Side-chain replacements in a minibinder against a DUF4276 family protein

The starting design was a 66-residue minibinder that sat against a DUF4276 family protein from Actinomycetes, holding it mainly with one strand and one helix. All structures and binding outcomes described here were computed predictions, not measurements.

Target sequence: MPQRTSDLARLVRARAVAEEAELACVFVHEDLDSCDGADYPVVHRRVQEALRAELGNAHYVLAVEEMEAWLLLFPDALSELVGAWKLPAKYRGKDTGRLADPKGILMREVSKGGRRYRESDAPAVLEKAVTLELHRDPVGSNRSWTRFGADIETCCRDHLKQPTRRR

Starting binder sequence: QEDDDEKDRAHFTVFLFDAETGELRAYRISMDGDEEEDEEEDGEVELYKTILKLLAESYLLKKKKQ

Computed backbone of the complex, before any changes:
Amino acid sequence: MPQRTSDLARLVRARAVAEEAELACVFVHEDLDSCDGADYPVVHRRVQEALRAELGNAHYVLAVEEMEAWLLLFPDALSELVGAWKLPAKYRGKDTGRLADPKGILMREVSKGGRRYRESDAPAVLEKAVTLELHRDPVGSNRSWTRFGADIETCCRDHLKQPTRRR
Amino acid sequence: QEDDDEKDRAHFTVFLFDAETGELRAYRISMDGDEEEDEEEDGEVELYKTILKLLAESYLLKKKKQ
Repeated sequence: MPQRTSDLARLVRARAVAEEAELACVFVHEDLDSCDGADYPVVHRRVQEALRAELGNAHYVLAVEEMEAWLLLFPDALSELVGAWKLPAKYRGKDTGRLADPKGILMREVSKGGRRYRESDAPAVLEKAVTLELHRDPVGSNRSWTRFGADIETCCRDHLKQPTRRR
Repeated sequence: QEDDDEKDRAHFTVFLFDAETGELRAYRISMDGDEEEDEEEDGEVELYKTILKLLAESYLLKKKKQ
């Protein structure tokens, strides 16, 4: 929706002015709400190009199907967070964007042997993945994850010298 | 619900890296204009904020070692 992205860009700029912030990078998040398919690159490119035209350093984050699909890339992080959590072998090494109901996989299958996975656990899983350096070597694939990582690298390379620490 | 016909995304979650401080800020922006909400307690917002921060720090730490 190019008109909607132009309106969003205007609101983002207004927010930055109100916060007295100079924008290095902007990430706009949406879930696709369907499995990966031919629609992903079309939707992503359309929105991304519109945001870039309006904001410059904007990155559209379109998770496929939802962010829980990214957690399935890190079975060792899941097990490190809760020892009883185990990714069933049938999901290991898969394109997680093509798996139905990744949140349900986490709740009903990964965590059936210990405390139940909840959405509030997702940040801790990803923190484990980063701390253990697993985030650069996912088990499986998800193209929305790959793009997200590339966009973060671009932001850091071109617009952030030092995170949170200034001269 | 009419929201699926409105896959226009009436609300967007937006994350800003501040060029001056490198600080990550998160907002949920309503396209309807009625309200802007603090997003600190939304689990999805916290997930994206955490992963953006950690990945950016990981990248910059790797770059610094070079």

The binder's first strand paired with a target strand, with T13, F15 and F17 making backbone hydrogen bonds to target H29, F27, C25 and A24. The binder's helix laid L47, Y48, I51, L52 and L55 against a largely hydrophobic surface that included target M67, W70, L126, F148 and I152. Each trial began from the best design so far.

In trial 1, L47F won on predicted affinity against the starting design. The helix leucine had touched target M67, A122, P123 and L126. Phenylalanine gave up P123 but reached W70 and L71, while binder Y48 lost contact with target M67. The larger aromatic side chain probably filled this hydrophobic pocket more completely. L47F was carried forward.

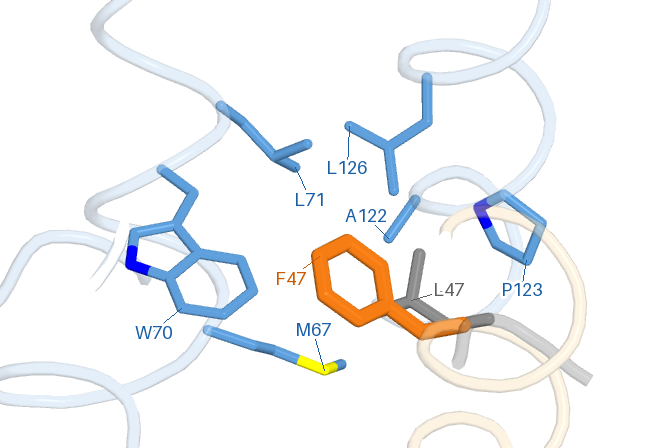
L47F is shown with the old side chain in gray, the new one in orange, and target M67, W70, L71, A122, P123 and L126 in blue. These views use one predicted model apiece and draw its polar contacts as dashes; the discussion ignores those that don't recur across predictions.

Trial 2 set L16R+K49Y+K63V against the best design so far, and the advantage in predicted binding went to the variant. On the first strand, L16 had rested against target L23 and V26. Arginine kept L23, exchanged V26 for A16 and A21, and formed a salt bridge with target E19. Nearby, binder D18 gained a hydrogen bond to the backbone of target E22, and binder Y27 lost contact with E19. Neither Y49 nor V63 in the helix touched the target steadily. Arginine, whose long stem can pack while its tip pairs with an acid, was the likeliest contributor, but it was not tested alone. All three replacements were kept.

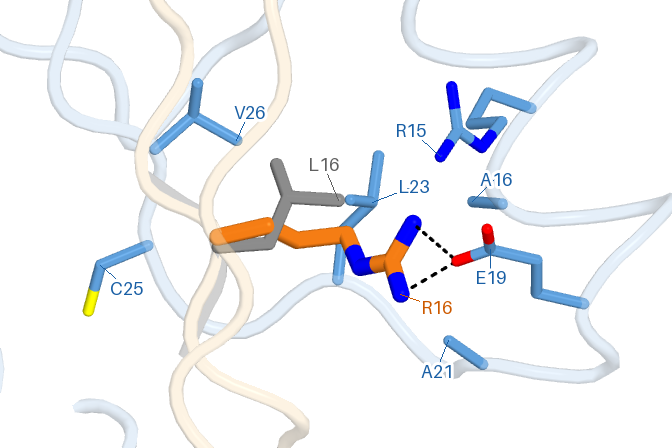
L16R is shown with target A16, E19, A21, L23 and V26.

In trial 3, K62I was predicted to be a strongly affinity-reducing change. The helix lysine had lain against target R136, so removing one of two neighboring positive charges might have seemed helpful. Yet the variant could not be placed reliably on the target, a result the old contacts did not explain. K62 stayed.

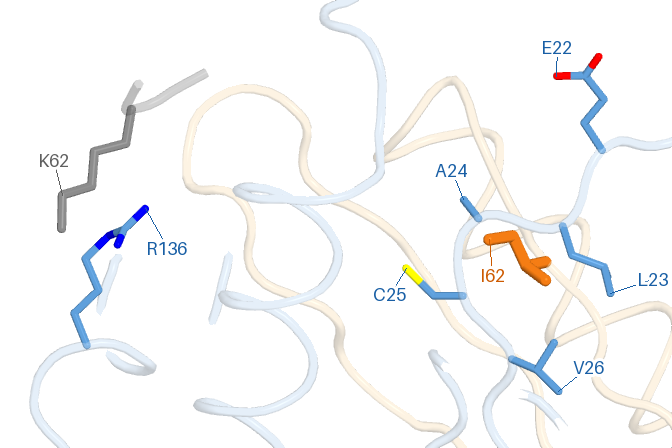
K62I is overlaid on the earlier design's pose, with target E22 through V26 and R136.

In trial 4, computed binding with F15V+M31L+K62I worsened sharply. Binder F15 had packed against target F27 within the strand pairing, and loop residue M31 against target D7 and L8. No dependable complex emerged. Because K62I had been so damaging alone, the rejected variant revealed little about the other two replacements.

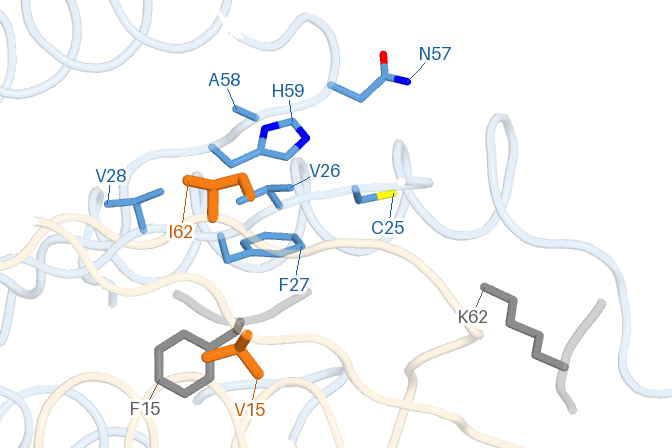
K62I and F15V are overlaid on the earlier design's pose, with target C25 through V28 and N57 through H59.

In trial 5, the modelled grip of F12R+Y48M was about as tight as before. Arginine on the first strand kept target L8, lost V28 and turned a packing contact with E30 into a salt bridge. Methionine in the helix kept target H29 and V61 and traded W70 for M67 and F148. Binder H11 and T13 lost their backbone hydrogen bonds to the target. Gains and losses may have cancelled, and neither replacement was kept.

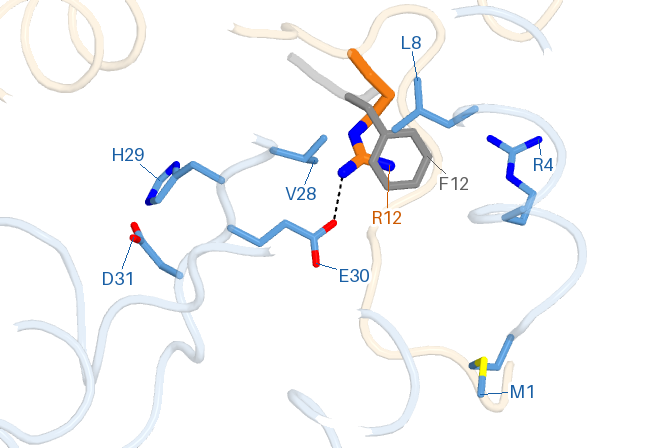
F12R is shown with target L8, V28, H29, E30 and D31.

In trial 6, G22N+D38E beat the best design so far on predicted affinity. Glycine on the second strand had only grazed target L160. Asparagine packed against L160 and K161 and hydrogen-bonded to the K161 backbone. Binder V63 also reached target P163, while binder L60 left target C156. Binder loop position 38 made no lasting contact with either acid, so the gain plausibly came from asparagine engaging the target's C-terminal loop, although the pair was never separated. Both were carried forward.

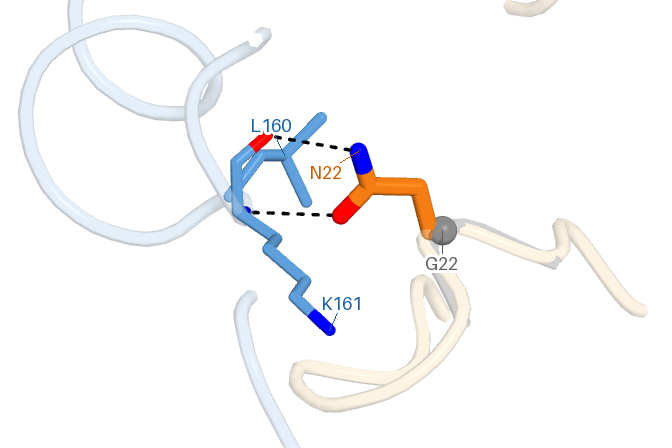
G22N is shown with target L160 and K161.

Trial 7 compared L55T with the best design so far, which held a large advantage in predicted binding. The helix leucine had nestled among target H135, F148 and I152, and the variant had no reliable binding arrangement. Threonine is shorter, more polar and less suited to helices, so it probably could not cover this patch. L55 was retained.

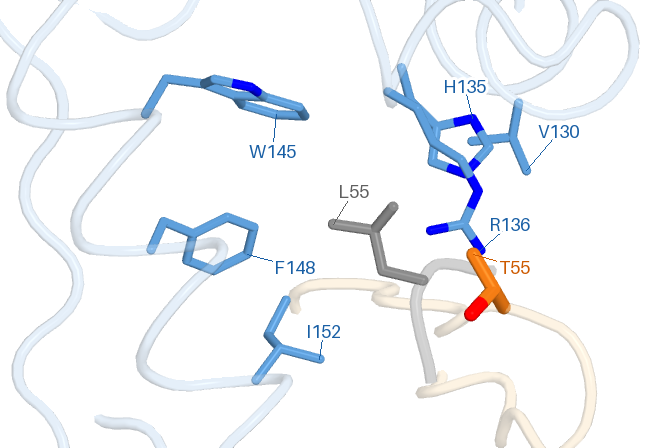
L55T is overlaid on the earlier design's pose, with target H135, W145, F148 and I152.

In trial 8, E46P+K62I greatly reduced computed affinity. Binder E46 had touched target P123, and K62 had been close to target R136. The variant's position on the target was uncertain, and it was discarded. Proline may have disturbed the helix, but K62I could have accounted for the loss by itself.

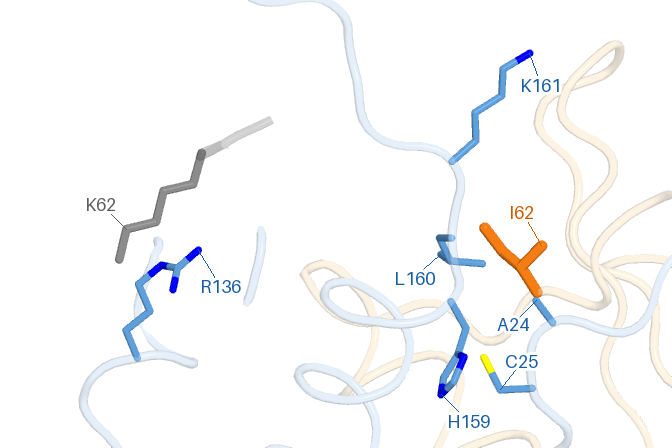
K62I is overlaid on the earlier design's pose, with target R136, H159, L160 and K161.

In trial 9, predicted binding with A19K held. Like alanine, lysine in this binder loop made a backbone hydrogen bond with target E22 and touched E22 and A24, although binder D18 lost contact with target A21. The added charge formed no salt bridge, suggesting that this position worked mostly through its backbone. A19K was not adopted.

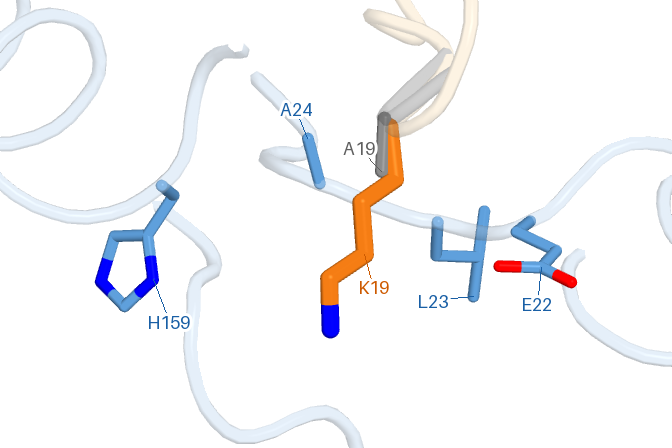
A19K is shown with target E22, L23, A24 and H159.

In trial 10, the modelled grip of H11D+T13I+A56P was far looser than before. On the first strand, H11 had packed against target D31 and shared a backbone hydrogen bond with it. Aspartate lost both, possibly through charge repulsion. Isoleucine preserved the backbone bond to target H29 but lacked threonine's hydrogen bond to D31, and the salt bridge from binder R28 to D31 also disappeared. Proline pressed more closely on target I152 and C156 than alanine had, but may have distorted the helix, since binder L55 lost target F148. The blame could not be divided, and none was kept.

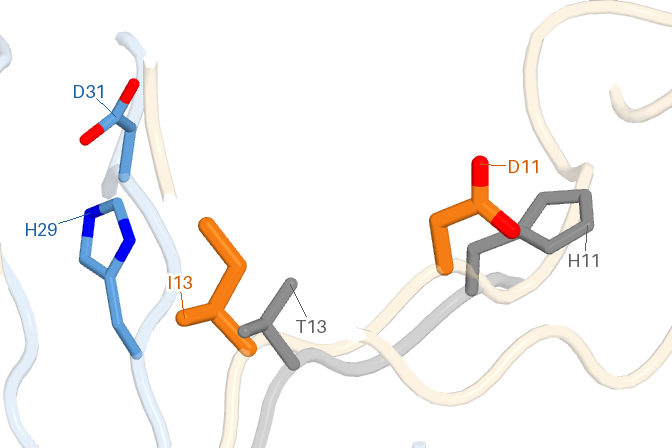
T13I and H11D are shown with target H29 and D31.

In trial 11, Y27F+E35K+Y59F lost heavily on predicted affinity. Target R15 had packed against Y27 on the binder's second strand and formed a salt bridge with binder loop residue E35. In the helix, Y59 had contacted target E153, C156 and R157. The variant gave no trustworthy complex and was dropped. Reversing the charge beside R15 was one plausible cause, but either missing hydroxyl could also have mattered.

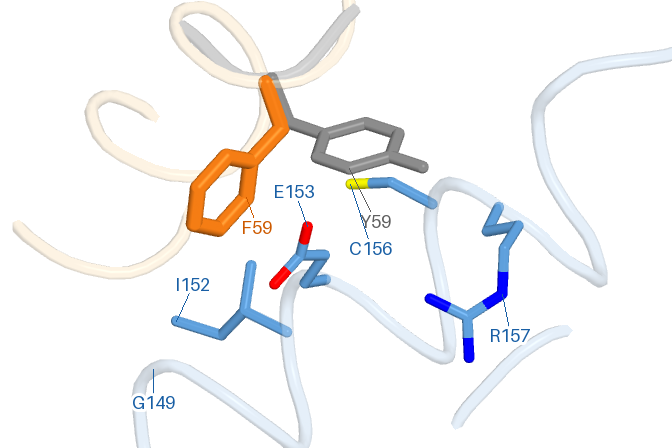
Y59F is shown with target I152, E153, C156 and R157.

Trial 12 matched F15V+T50L+I51V against the best design so far, which kept the advantage in predicted binding. V15 preserved the backbone bond to target F27 but no longer packed against it. Binder H11 also lost target D31, and binder F17 its packing against target C25. In the helix, L50 still touched target P123, and V51 still touched L126, W145 and F148. The contacts suggested a weakened strand, though the smaller V51 may have contributed. The variant was set aside.

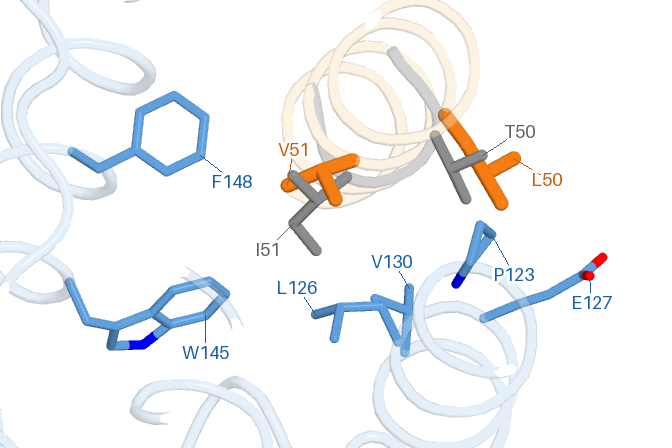
I51V and T50L are shown with target P123, L126, W145 and F148.

In trial 13, T13I+K62I was computed to be a strongly affinity-reducing change. It removed the binder hydroxyl that had bonded to target D31, along with the lysine near target R136. With no reliable complex and K62I present, the effect of T13I remained unresolved. Neither was kept.

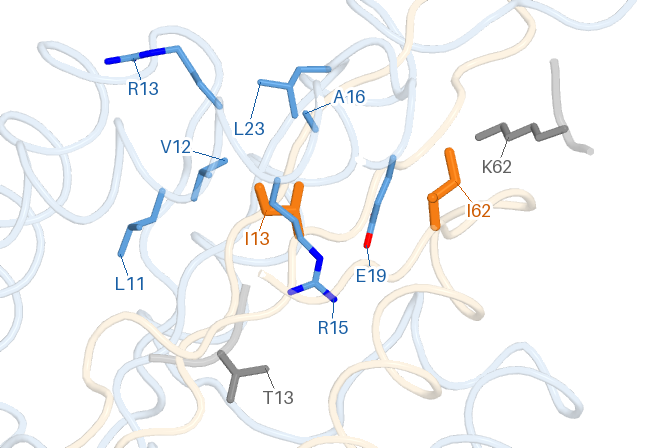
K62I and T13I are overlaid on the earlier design's pose, with target V12, R15, E19 and L23.

In trial 14, predicted binding with Y27F worsened greatly. Tyrosine had lain against target R15, and removing just its hydroxyl left no dependable placement. No hydrogen bond from that hydroxyl to the target had been seen, so the reason was unclear. This replacement could have sufficed for the loss in trial 11, and Y27 stayed.

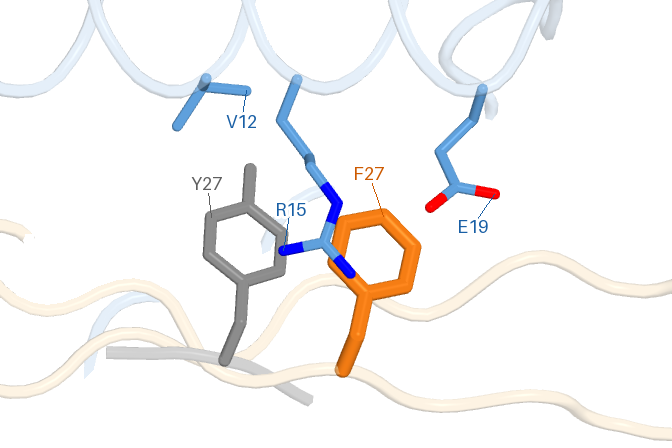
Y27F is shown with target V12, R15 and E19.

In trial 15, the expected grip of D4Y+E44Y+K64M was essentially no tighter or looser than before. Binder loop position 4 still lacked a steady contact. In the helix, Y44 kept target M67 but lost glutamate's hydrogen bond to target H29, and M64 touched target P163 as lysine had. That hydrogen bond seemed dispensable in this combination, which was not carried forward.

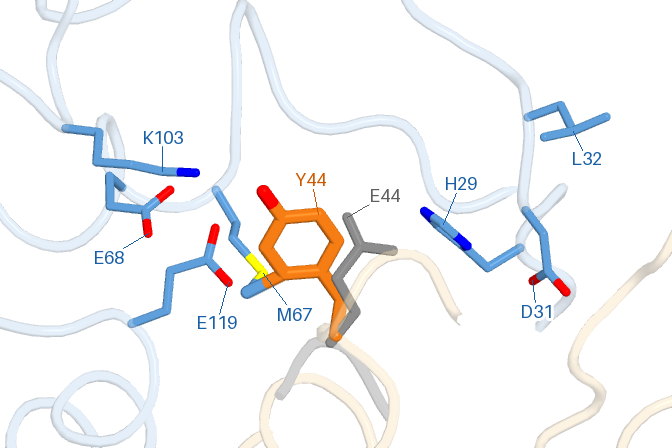
E44Y is shown with target H29, D31, M67 and E68.

In trial 16, E46M tied with the best design so far on predicted affinity. The helix glutamate had rested on target P123, whereas methionine only brushed it, suggesting a peripheral contact of little weight. E46 remained.

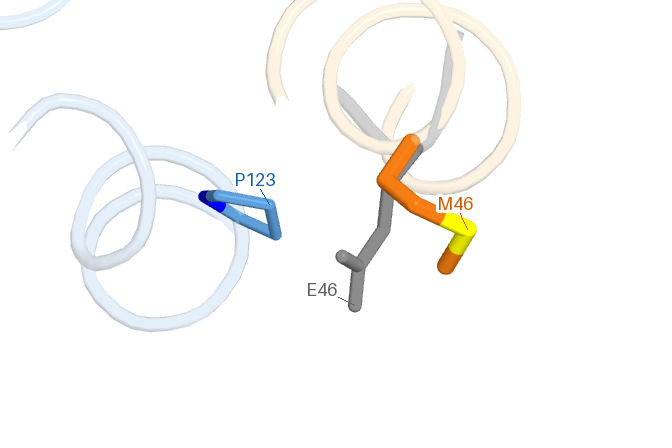
E46M is shown with target P123.

Trial 17 set F15V+R16M+Y48F against the best design so far, and the variant was at a large disadvantage in predicted binding. V15 again lost packing against target F27, accompanied by the same losses at binder H11 and F17 as in trial 12. M16 kept target L23 but could not form the salt bridge with E19. F48 left target W70 and gained F27, V28, M67 and F148. Its wider contacts apparently did not offset the losses, though no single replacement could be blamed. None was kept.

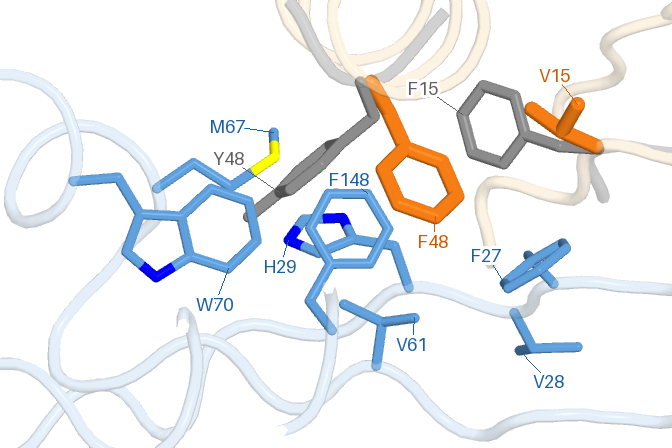
Y48F and F15V are shown with target F27, H29, V61, M67, W70 and F148.

The best design overall came from trial 6. It carried L16R+G22N+D38E+L47F+K49Y+K63V, had a confidently modelled interface, and was predicted to bind far better than the start.

Final binder sequence: QEDDDEKDRAHFTVFRFDAETNELRAYRISMDGDEEEEEEEDGEVEFYYTILKLLAESYLLKVKKQ

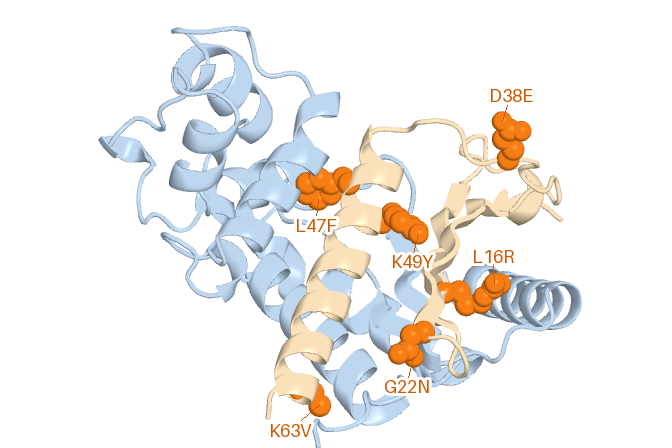
The final complex is shown with the target in pale blue, the binder in pale orange, and side chains that differ from the start as orange spheres.

For this target, the predictions favored a paired strand beside a hydrophobic helix face. On the helix, they favored aromatic F47 in the pocket by target W70 and L71, and nonpolar L55 against target F148 and I152, with binder Y48, I51 and L52 completing the surface. On the strand, the favored design placed aromatic F15 and F17 against target F27. Around this core it offered matched polar partners: binder R16 for target E19, binder N22 for the backbone of target K161, and binder H11, T13 and R28 for target D31. These strand and polar preferences rested on contacts and combined replacements, so they were less certain.

Binder positions 19 and 46 tolerated the replacements tried, without benefit. The predictions argued most clearly against L55T, Y27F and K62I, each very costly alone, and more tentatively against shrinking binder F15, placing an acid beside target D31 or putting proline in the helix. They favored keeping binder Y27 and K62 even though the contacts did not show why those side chains mattered so much.